The target is a DUF7344 domain-containing protein from the Natrialbaceae, a family of salt-loving archaea, and the sequence used here may be just one domain of it. The site is a patch of short strands with a loop and helices at its edges, where a few hydrophobic side chains lie among polar and charged ones.

Target sequence: MADRNSGDAKKQFPPIDRKSSPSAGHEPWIDELLRLLSHHRRRDILYYLSEHELASIETLATEITAQELDCSSSDVTPEDRESILIDLYHNHLPKLTNSGLIEYDRRSGAIKWSLASDDVHSLLDRCHEIERADLGSGE

Starting minibinder, 69 residues: MTLKEKIQTLGSPKEILAELYKNYRKGTSPYEMYDAQAGISFSMMNLKEEQELVSLIFKVRRLIEELEQ

Structure prediction before any mutation:
């Protein structure tokens, strides 16, 4: 639903550019992409997949739990990762799938990196660099 | 008969995918997303086994998509 002022993106001169994207929704792709990247768990999913291409939901939940607990992946128990697994299943993986960034076989938990555009890779790399600097190591 | 041999005797990609789901974690209700007690899951595999199975699932899904064109 458009905001209260318009269902049409042409509000002023020159016209507001409305980009074509997946048929659901009519927001610009950059707005959708930035919203997807605004959540740290979604970024962690994408960092893993940009390196490994393929994953299971269990492996993603384990890796994200290890990151958030600041421990080794081998130290993560099923109990430790349960809440993150549920969050991925109901929230993050559906959002990433709907955007076309990943393929997700919900029945098996199999996940594949899908969108390989240079722009997405570059933006994700830059996000990753900023987060590493925020952890205090600088590089 | 191994899973690979069973798959090779099946006549369609949809039958192959069903056999894969039968041998590995099945989808659960939204309230029971993961059932570690029900059988085989990816967490019971080493990384190489996981990569191979994930790859196979997506290869079969791609083939199904091609056949539905």
């Amino acid at each position: 639903m458009a905001d209260r002022n318009s269902g049409d993106a042409k509000k002023q001169f020159p016209p507001i550019d409305r980009k074509s994207s997946p048929s659901a929704g009519h927001e610009p792709w950059i707005d959708e992409l930035l919203r997807l990247l605004s959540h740290h768990r979604r970024r962690d999913i994408l960092y893993y997949l940009s390196e490994h291409e393929l994953a299971s939901i269990e492996t993603l939940a384990t890796e994200i739990t290890a990151q958030e607990l600041d421990c080794s992946s081998s130290d993560v128990t099923p109990e430790d990762r349960e809440s993150i697994l549920i969050d991925l299943y109901h929230n993050h993986l559906p959002k990433l799938t709907n955007s076309g960034l990943i393929e997700y076989d919900r029945r098996s938990g199999a996940i594949k990196w899908s969108l390989a555009s240079d722009d997405v890779h570059s933006l994700l790399d830059r996000c990753h660099e900023i987060e590493r600097a925020d952890l205090g190591s600088g590089e | 008969m191994t899973l690979k041999e069973k798959i090779q005797t099946l006549g369609s990609p949809k039958e192959i995918l069903a056999e894969l789901y039968k041998n590995y974690r099945k989808g659960t209700s939204p309230y029971e997303m993961y059932d570690a007690q029900a059988g085989i899951s990816f967490s019971m595999m080493n990384l190489k086994e996981e990569q191979e199975l994930v790859s196979l699932i997506f290869k079969v899904r791609r083939l199904i998509e091609e056949l539905e064109q």

On the target, one strand supplies L54, A55 and S56, with E58 and T59 in the helix that follows. Two more strands, E103 to D105 and G109 to K112, are joined by a loop holding R107 and S108. The binder meets this surface mainly through its fourth helix.

All structures and binding effects here are computed estimates, which only experiments could confirm. Each step makes replacements in the binder and is compared with the reference, the best design so far.

We begin with G39D, at a glycine in helix 3 that has no steady contact with the target. Predicted affinity is about the same, so the starting design remains the reference. The aspartate forms a salt bridge with target R81, but such a pair may gain little over leaving both charges in water.

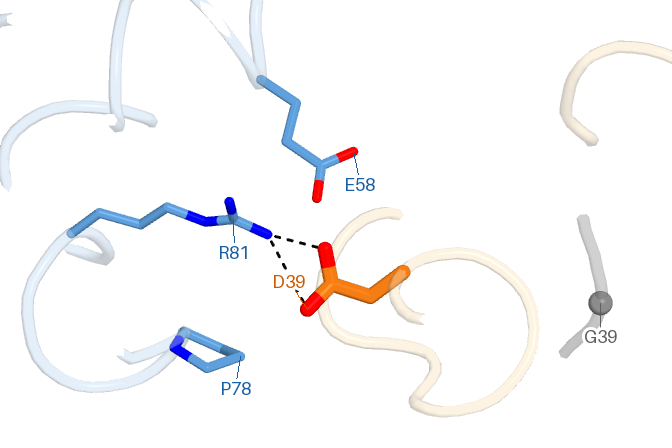
G39D near target E58, P78 and R81, with the old binder laid onto the new pose, the old residue gray, the new one orange and the target's residues blue. In every panel, a dashed line is a polar contact in that particular model; the text follows the consensus of the predictions, so the two can differ.

Next come F42Y and F58L. Binder F42, in a loop, rests on target S56, while F58 in helix 4 lies against target E103, A110, I111 and K112. The variant is a poorer predicted binder and has no reliable placement on the target. Leucine may cover less of the strands than a flat ring does, though the tyrosine could also be responsible.

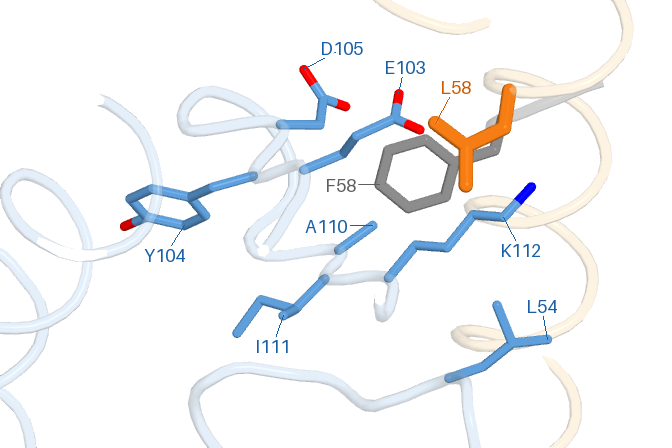
F58L among target E103, A110, I111 and K112, with the variant laid onto the reference pose.

F58T changes only the ring that spans target E103 and A110 to K112. This is expected to reduce affinity, and the binding geometry becomes uncertain. Threonine is short and partly polar, so it probably cannot replace that broad hydrophobic contact.

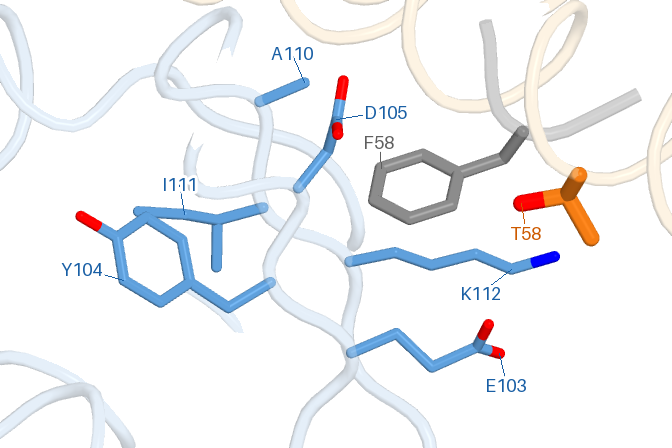
F58T near target E103, A110, I111 and K112, with the variant laid onto the reference pose.

One turn further along helix 4, R61Y replaces an arginine that lies against target D105 and forms a salt bridge with it. Predicted affinity is lower, with no dependable pose to inspect. Tyrosine can donate a hydrogen bond, but the aspartate likely prefers a flexible, positively charged partner here.

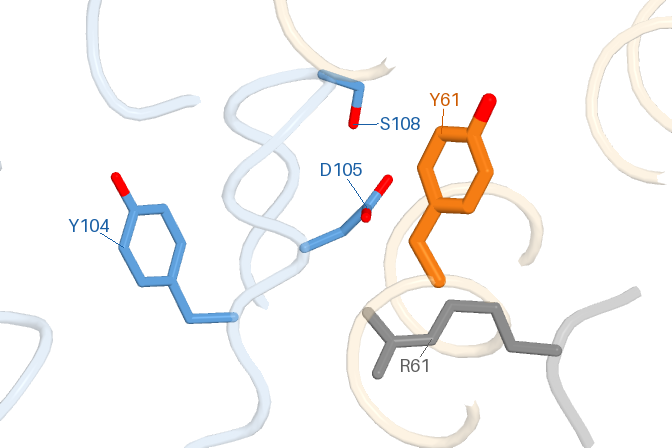
R61Y beside target Y104, D105 and S108, with the variant laid onto the reference pose.

F42M and F58Y alter the ring on target S56 and the ring over target A110 and its neighbors. Together they give a poorer predicted binder whose position is unclear. One replacement removes aromatic shape and the other adds a hydroxyl, and this step cannot separate their effects.

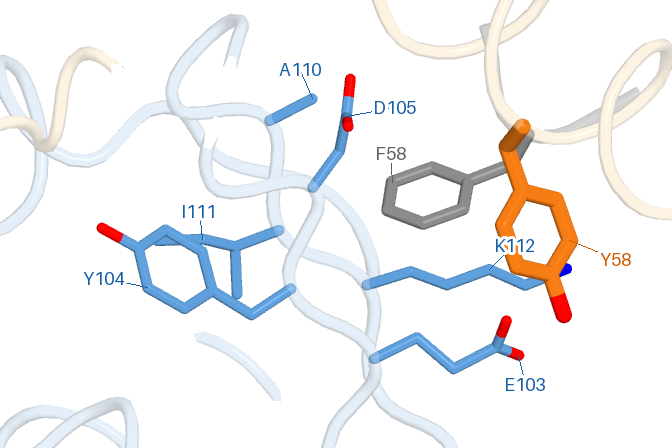
F58Y near target E103, A110, I111 and K112, with the variant laid onto the reference pose.

Y24F in helix 2 and L63A in helix 4 both change residues without a steady target contact. The pair is expected to enhance affinity greatly, and both replacements enter the reference. F24 now leans on target S108, while A63 stays out of the interface. Losing the hydroxyl may let the ring settle against the target's loop, but either replacement could also act through the binder's own fold.

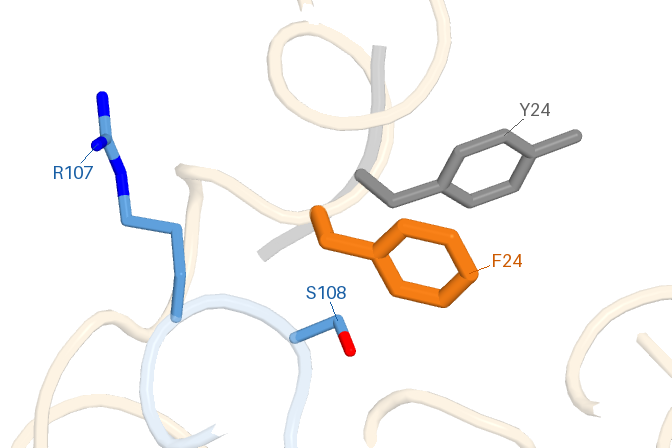
Y24F beside target R107 and S108.

The following step combines Y34T, at a helix 3 tyrosine that only grazes target P78, with I57M, at a helix 4 isoleucine resting on target A110. Predicted affinity is much lower, and no trustworthy pose emerges. Flexible methionine may fit the alanine less snugly, or threonine may suit helix 3 poorly.

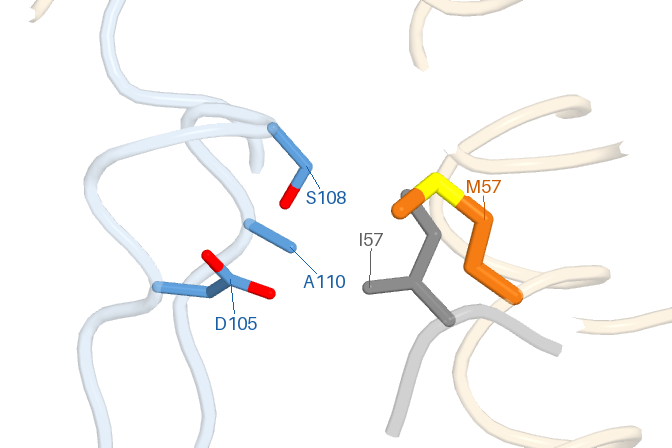
I57M near target D105, S108 and A110.

L47K puts a positive charge in helix 4, where the leucine brushes target Y48 and H52. The result is a far better predicted binder and becomes the reference, now carrying Y24F, L47K and L63A. The lysine itself only skims target Y48, but the binder shifts. Its Y21 gives up a hydrogen bond to target D105 and packing against D105 and R107, and its Y34 takes over all of these. The benefit may come from this new seating, though the lysine's contacts do not explain why it happens.

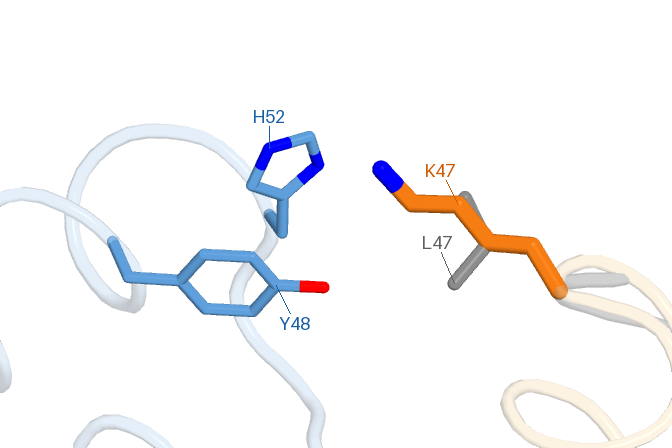
L47K beside target Y48 and H52.

Now E50D is paired with F58Y. Binder E50 hydrogen bonds to the backbone of target S56 and the side chains of S56 and T59, and F58 still covers target E103 and A110 to K112. Predicted affinity is far lower, and the complex cannot be modelled with confidence. Aspartate keeps the charge but is one carbon shorter, so it may fail to reach those partners; the tyrosine may contribute too.

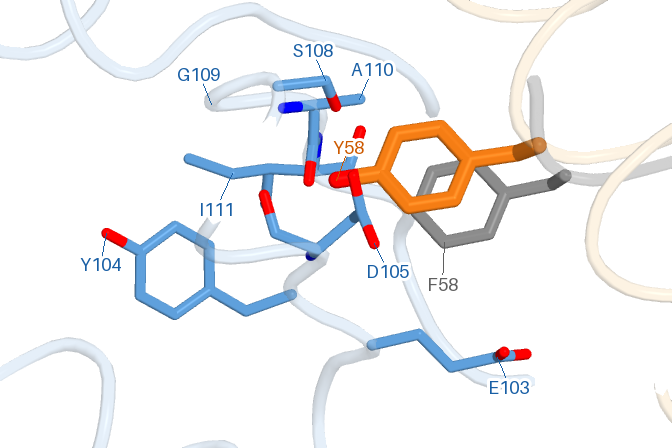
F58Y near target E103, A110 and I111, with the variant laid onto the reference pose.

V54F enlarges a binder valine that sits against target L54 and A110. It is expected to reduce affinity sharply. The ring keeps those contacts and adds target A55 and S56, but the binder moves, and its Y21 displaces Y34 at target D105 and R107. The extra bulk probably props the helix out of its preferred position.

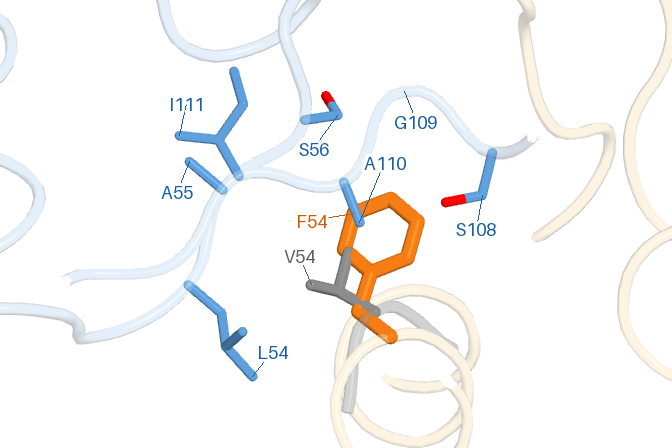
V54F among target L54, A55, S56 and A110.

Y34Q and R62S come next. Binder Y34 holds target D105 and R107, while R62 forms a salt bridge with target E103 and lies near the like charge of target K112. This is a much poorer predicted binder. Neither new residue keeps a steady contact, and as the pose shifts, binder Y21 returns while binder D35 and A38 lose target R107. Removing the tyrosine may unravel this group of contacts, although the serine's share is unknown.

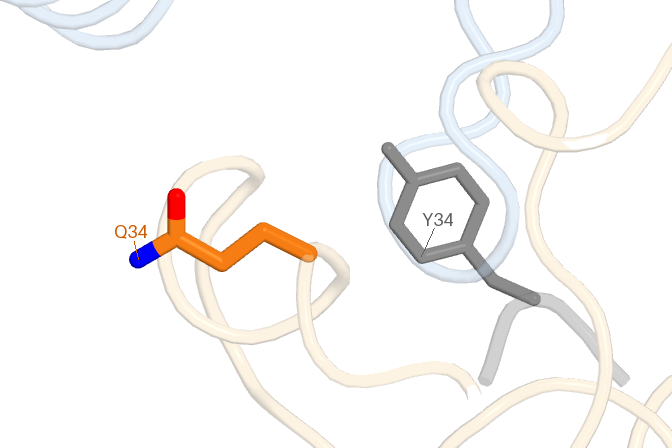
Y34Q, with the old binder laid onto the new pose and no target residue close enough to draw.

D35G removes the helix 3 aspartate that pairs with target R107. Predicted affinity is much lower. Glycine makes no steady contact, and binder Y21 again takes the place of Y34 in a shifted pose. The salt bridge likely helps hold helix 3 against the target's loop, and glycine may also loosen the helix itself.

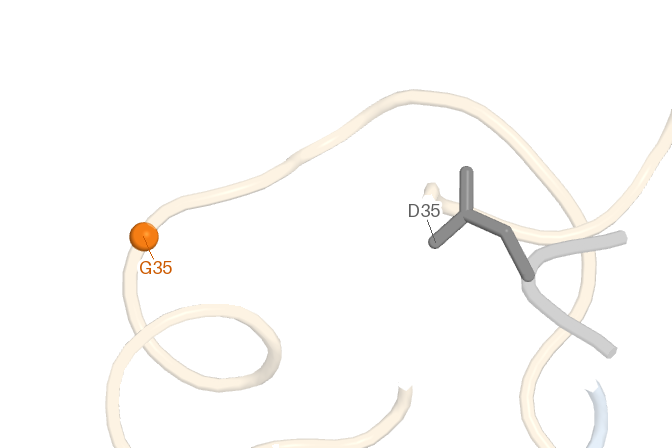
D35G, with the old binder laid onto the new pose and no target residue close enough to draw.

F58Y is now tried alone, adding a hydroxyl to the ring on target E103, A110, I111 and K112. That one oxygen is expected to reduce affinity substantially. The binder shifts, and the tyrosine retains only target A110. The site seems to have no comfortable place for the hydroxyl, and with the leucine and threonine variants in mind, it appears to want an unadorned aromatic ring.

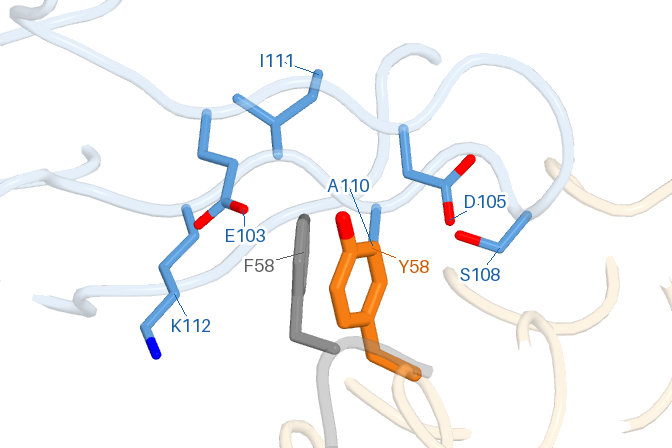
F58Y near target E103, A110, I111 and K112.

R62Q neutralizes the binder arginine that sits by target E103 and K112. Predicted affinity hardly changes, and the reference keeps its arginine. Glutamine makes no steady contact, so losing the attraction to E103 may be offset by losing the repulsion from K112. This also hints that Y34Q was the costlier partner of R62S.

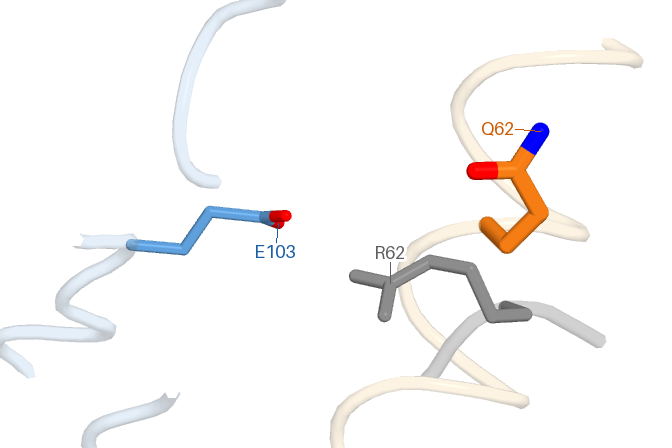
R62Q beside target E103.

F42L and E50D both concern target S56, which the binder's ring rests on and its glutamate hydrogen bonds to, along with target T59. The variant is a far poorer predicted binder, with no well-defined pose. Both side chains become smaller, plausibly weakening the hold on the serine from two sides, though E50D is never tested by itself.

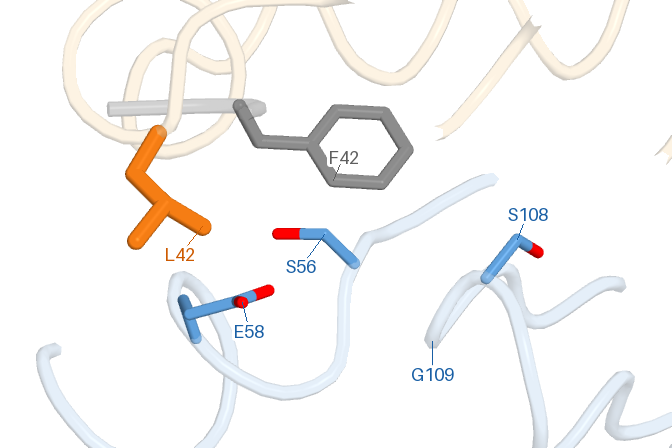
F42L near target S56, E58 and S108, with the variant laid onto the reference pose.

With F42N, the ring on target S56 alone gives way to a small polar amide. Predicted affinity is lower. Asparagine makes only glancing contact with target S56 and E58, suggesting that size and nonpolar surface matter here even though the partner is a serine.

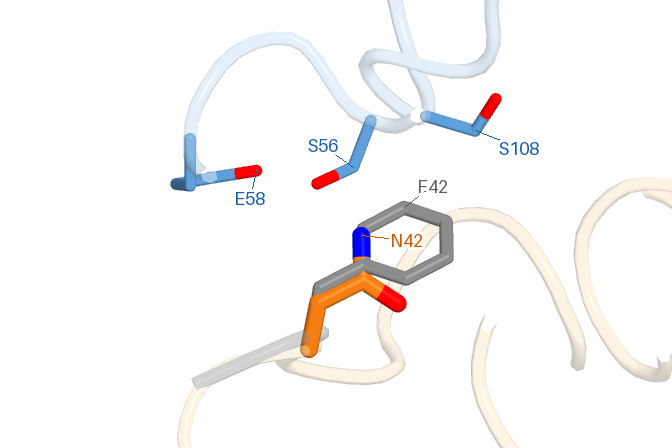
F42N near target S56, E58 and S108, with the old binder laid onto the new pose.

Y34H and A38N change neighboring turns of helix 3, where the tyrosine engages target D105 and R107 and the alanine tucks against target R107 and S108. They are expected to reduce affinity greatly. Neither new residue holds a steady contact, the binder shifts to use Y21 again, and its D35 loses the salt bridge to R107. Histidine may be too short to reach D105, or asparagine too large for the alanine's space.

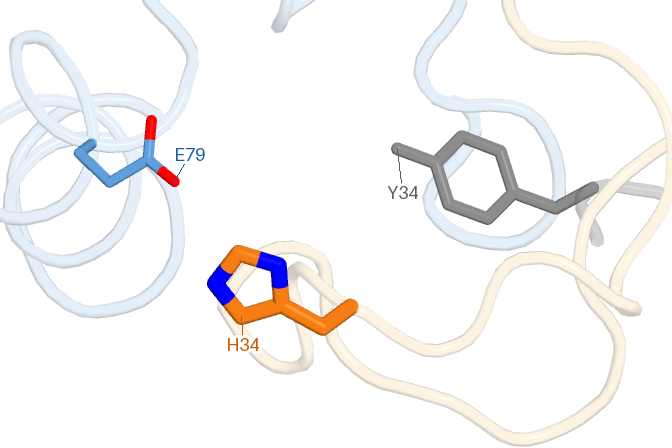
Y34H near target E79, with the old binder laid onto the new pose.

F42T replaces the ring on target S56, and S55W puts a large ring where a binder serine just brushes target L54. Predicted affinity is far lower, and the placement is unreliable. Threonine probably covers too little, as asparagine seemed to, while tryptophan may crowd the interface.

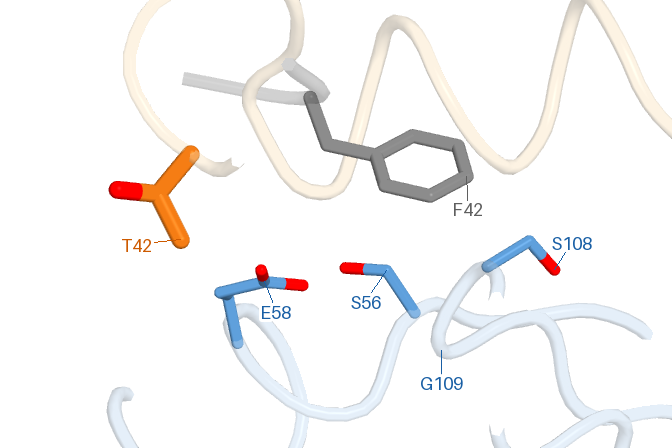
F42T near target S56, E58 and S108, with the variant laid onto the reference pose.

V54I adds one carbon to the binder valine on target L54 and A110, and A63K changes a position with no steady target contact. The combination is a much poorer predicted binder. The lysine stays clear of the target, while isoleucine also reaches target A55 and S56, and binder Y21 displaces Y34 as the pose moves. The resemblance to V54F suggests crowding, although an indirect effect of A63K cannot be excluded.

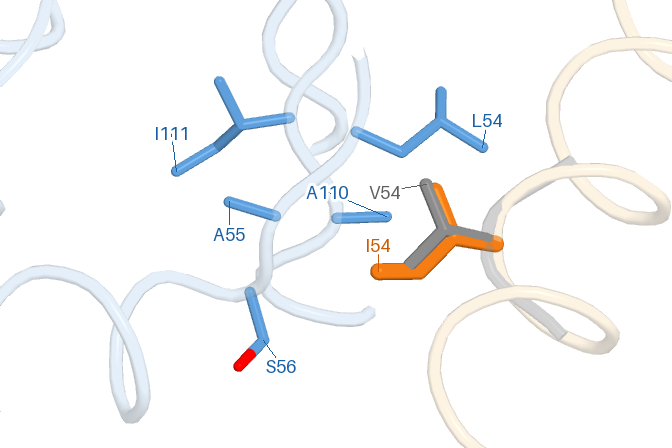
V54I among target L54, A55, S56 and A110.

The best design overall carries Y24F, L47K and L63A. It is a far better predicted binder than the start, and its interface is modelled with confidence. None of the three new residues is among its main contacts, so their benefit is probably indirect.

Final sequence: MTLKEKIQTLGSPKEILAELYKNFRKGTSPYEMYDAQAGISFSMMNKKEEQELVSLIFKVRRAIEELEQ

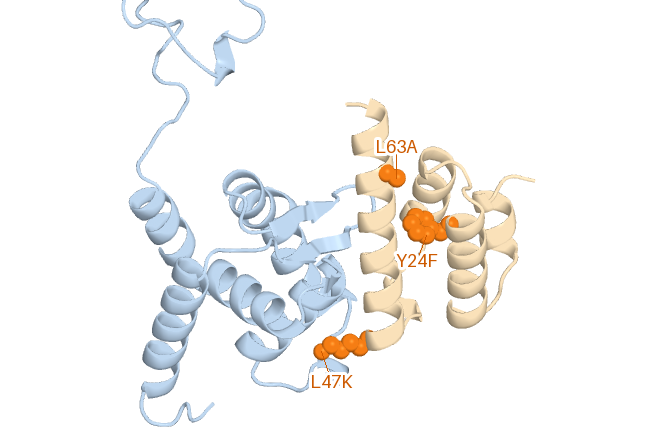
The final complex, with the target pale blue, the binder pale orange and the side chains that differ from the start as orange spheres.

The predictions favor a closely fitted hydrophobic center on helix 4: phenylalanine at binder position 58 over target A110 to K112, and a compact valine at 54 between target L54 and A110, with binder I57 alongside. At target S56 and T59, they favor phenylalanine at binder position 42 and, less certainly, the full reach of glutamate at 50. Binder Q51, never varied, adds a hydrogen bond to the backbone of target L54.

Around target D105 and R107, the favored arrangement uses arginine at binder position 61, tyrosine at 34 and aspartate at 35, with a small alanine at 38. It appears once position 47 is lysine. Salt bridges from positions 39 and 62 seem optional. The models argue against extra bulk at 54, a hydroxyl or a small side chain at 58, a small polar residue at 42, and removing the charge at 35 or 61. With L47K in place, every variant that brings binder Y21 back to target D105 has much lower predicted affinity, so preserving the fit appears to matter more than adding contacts.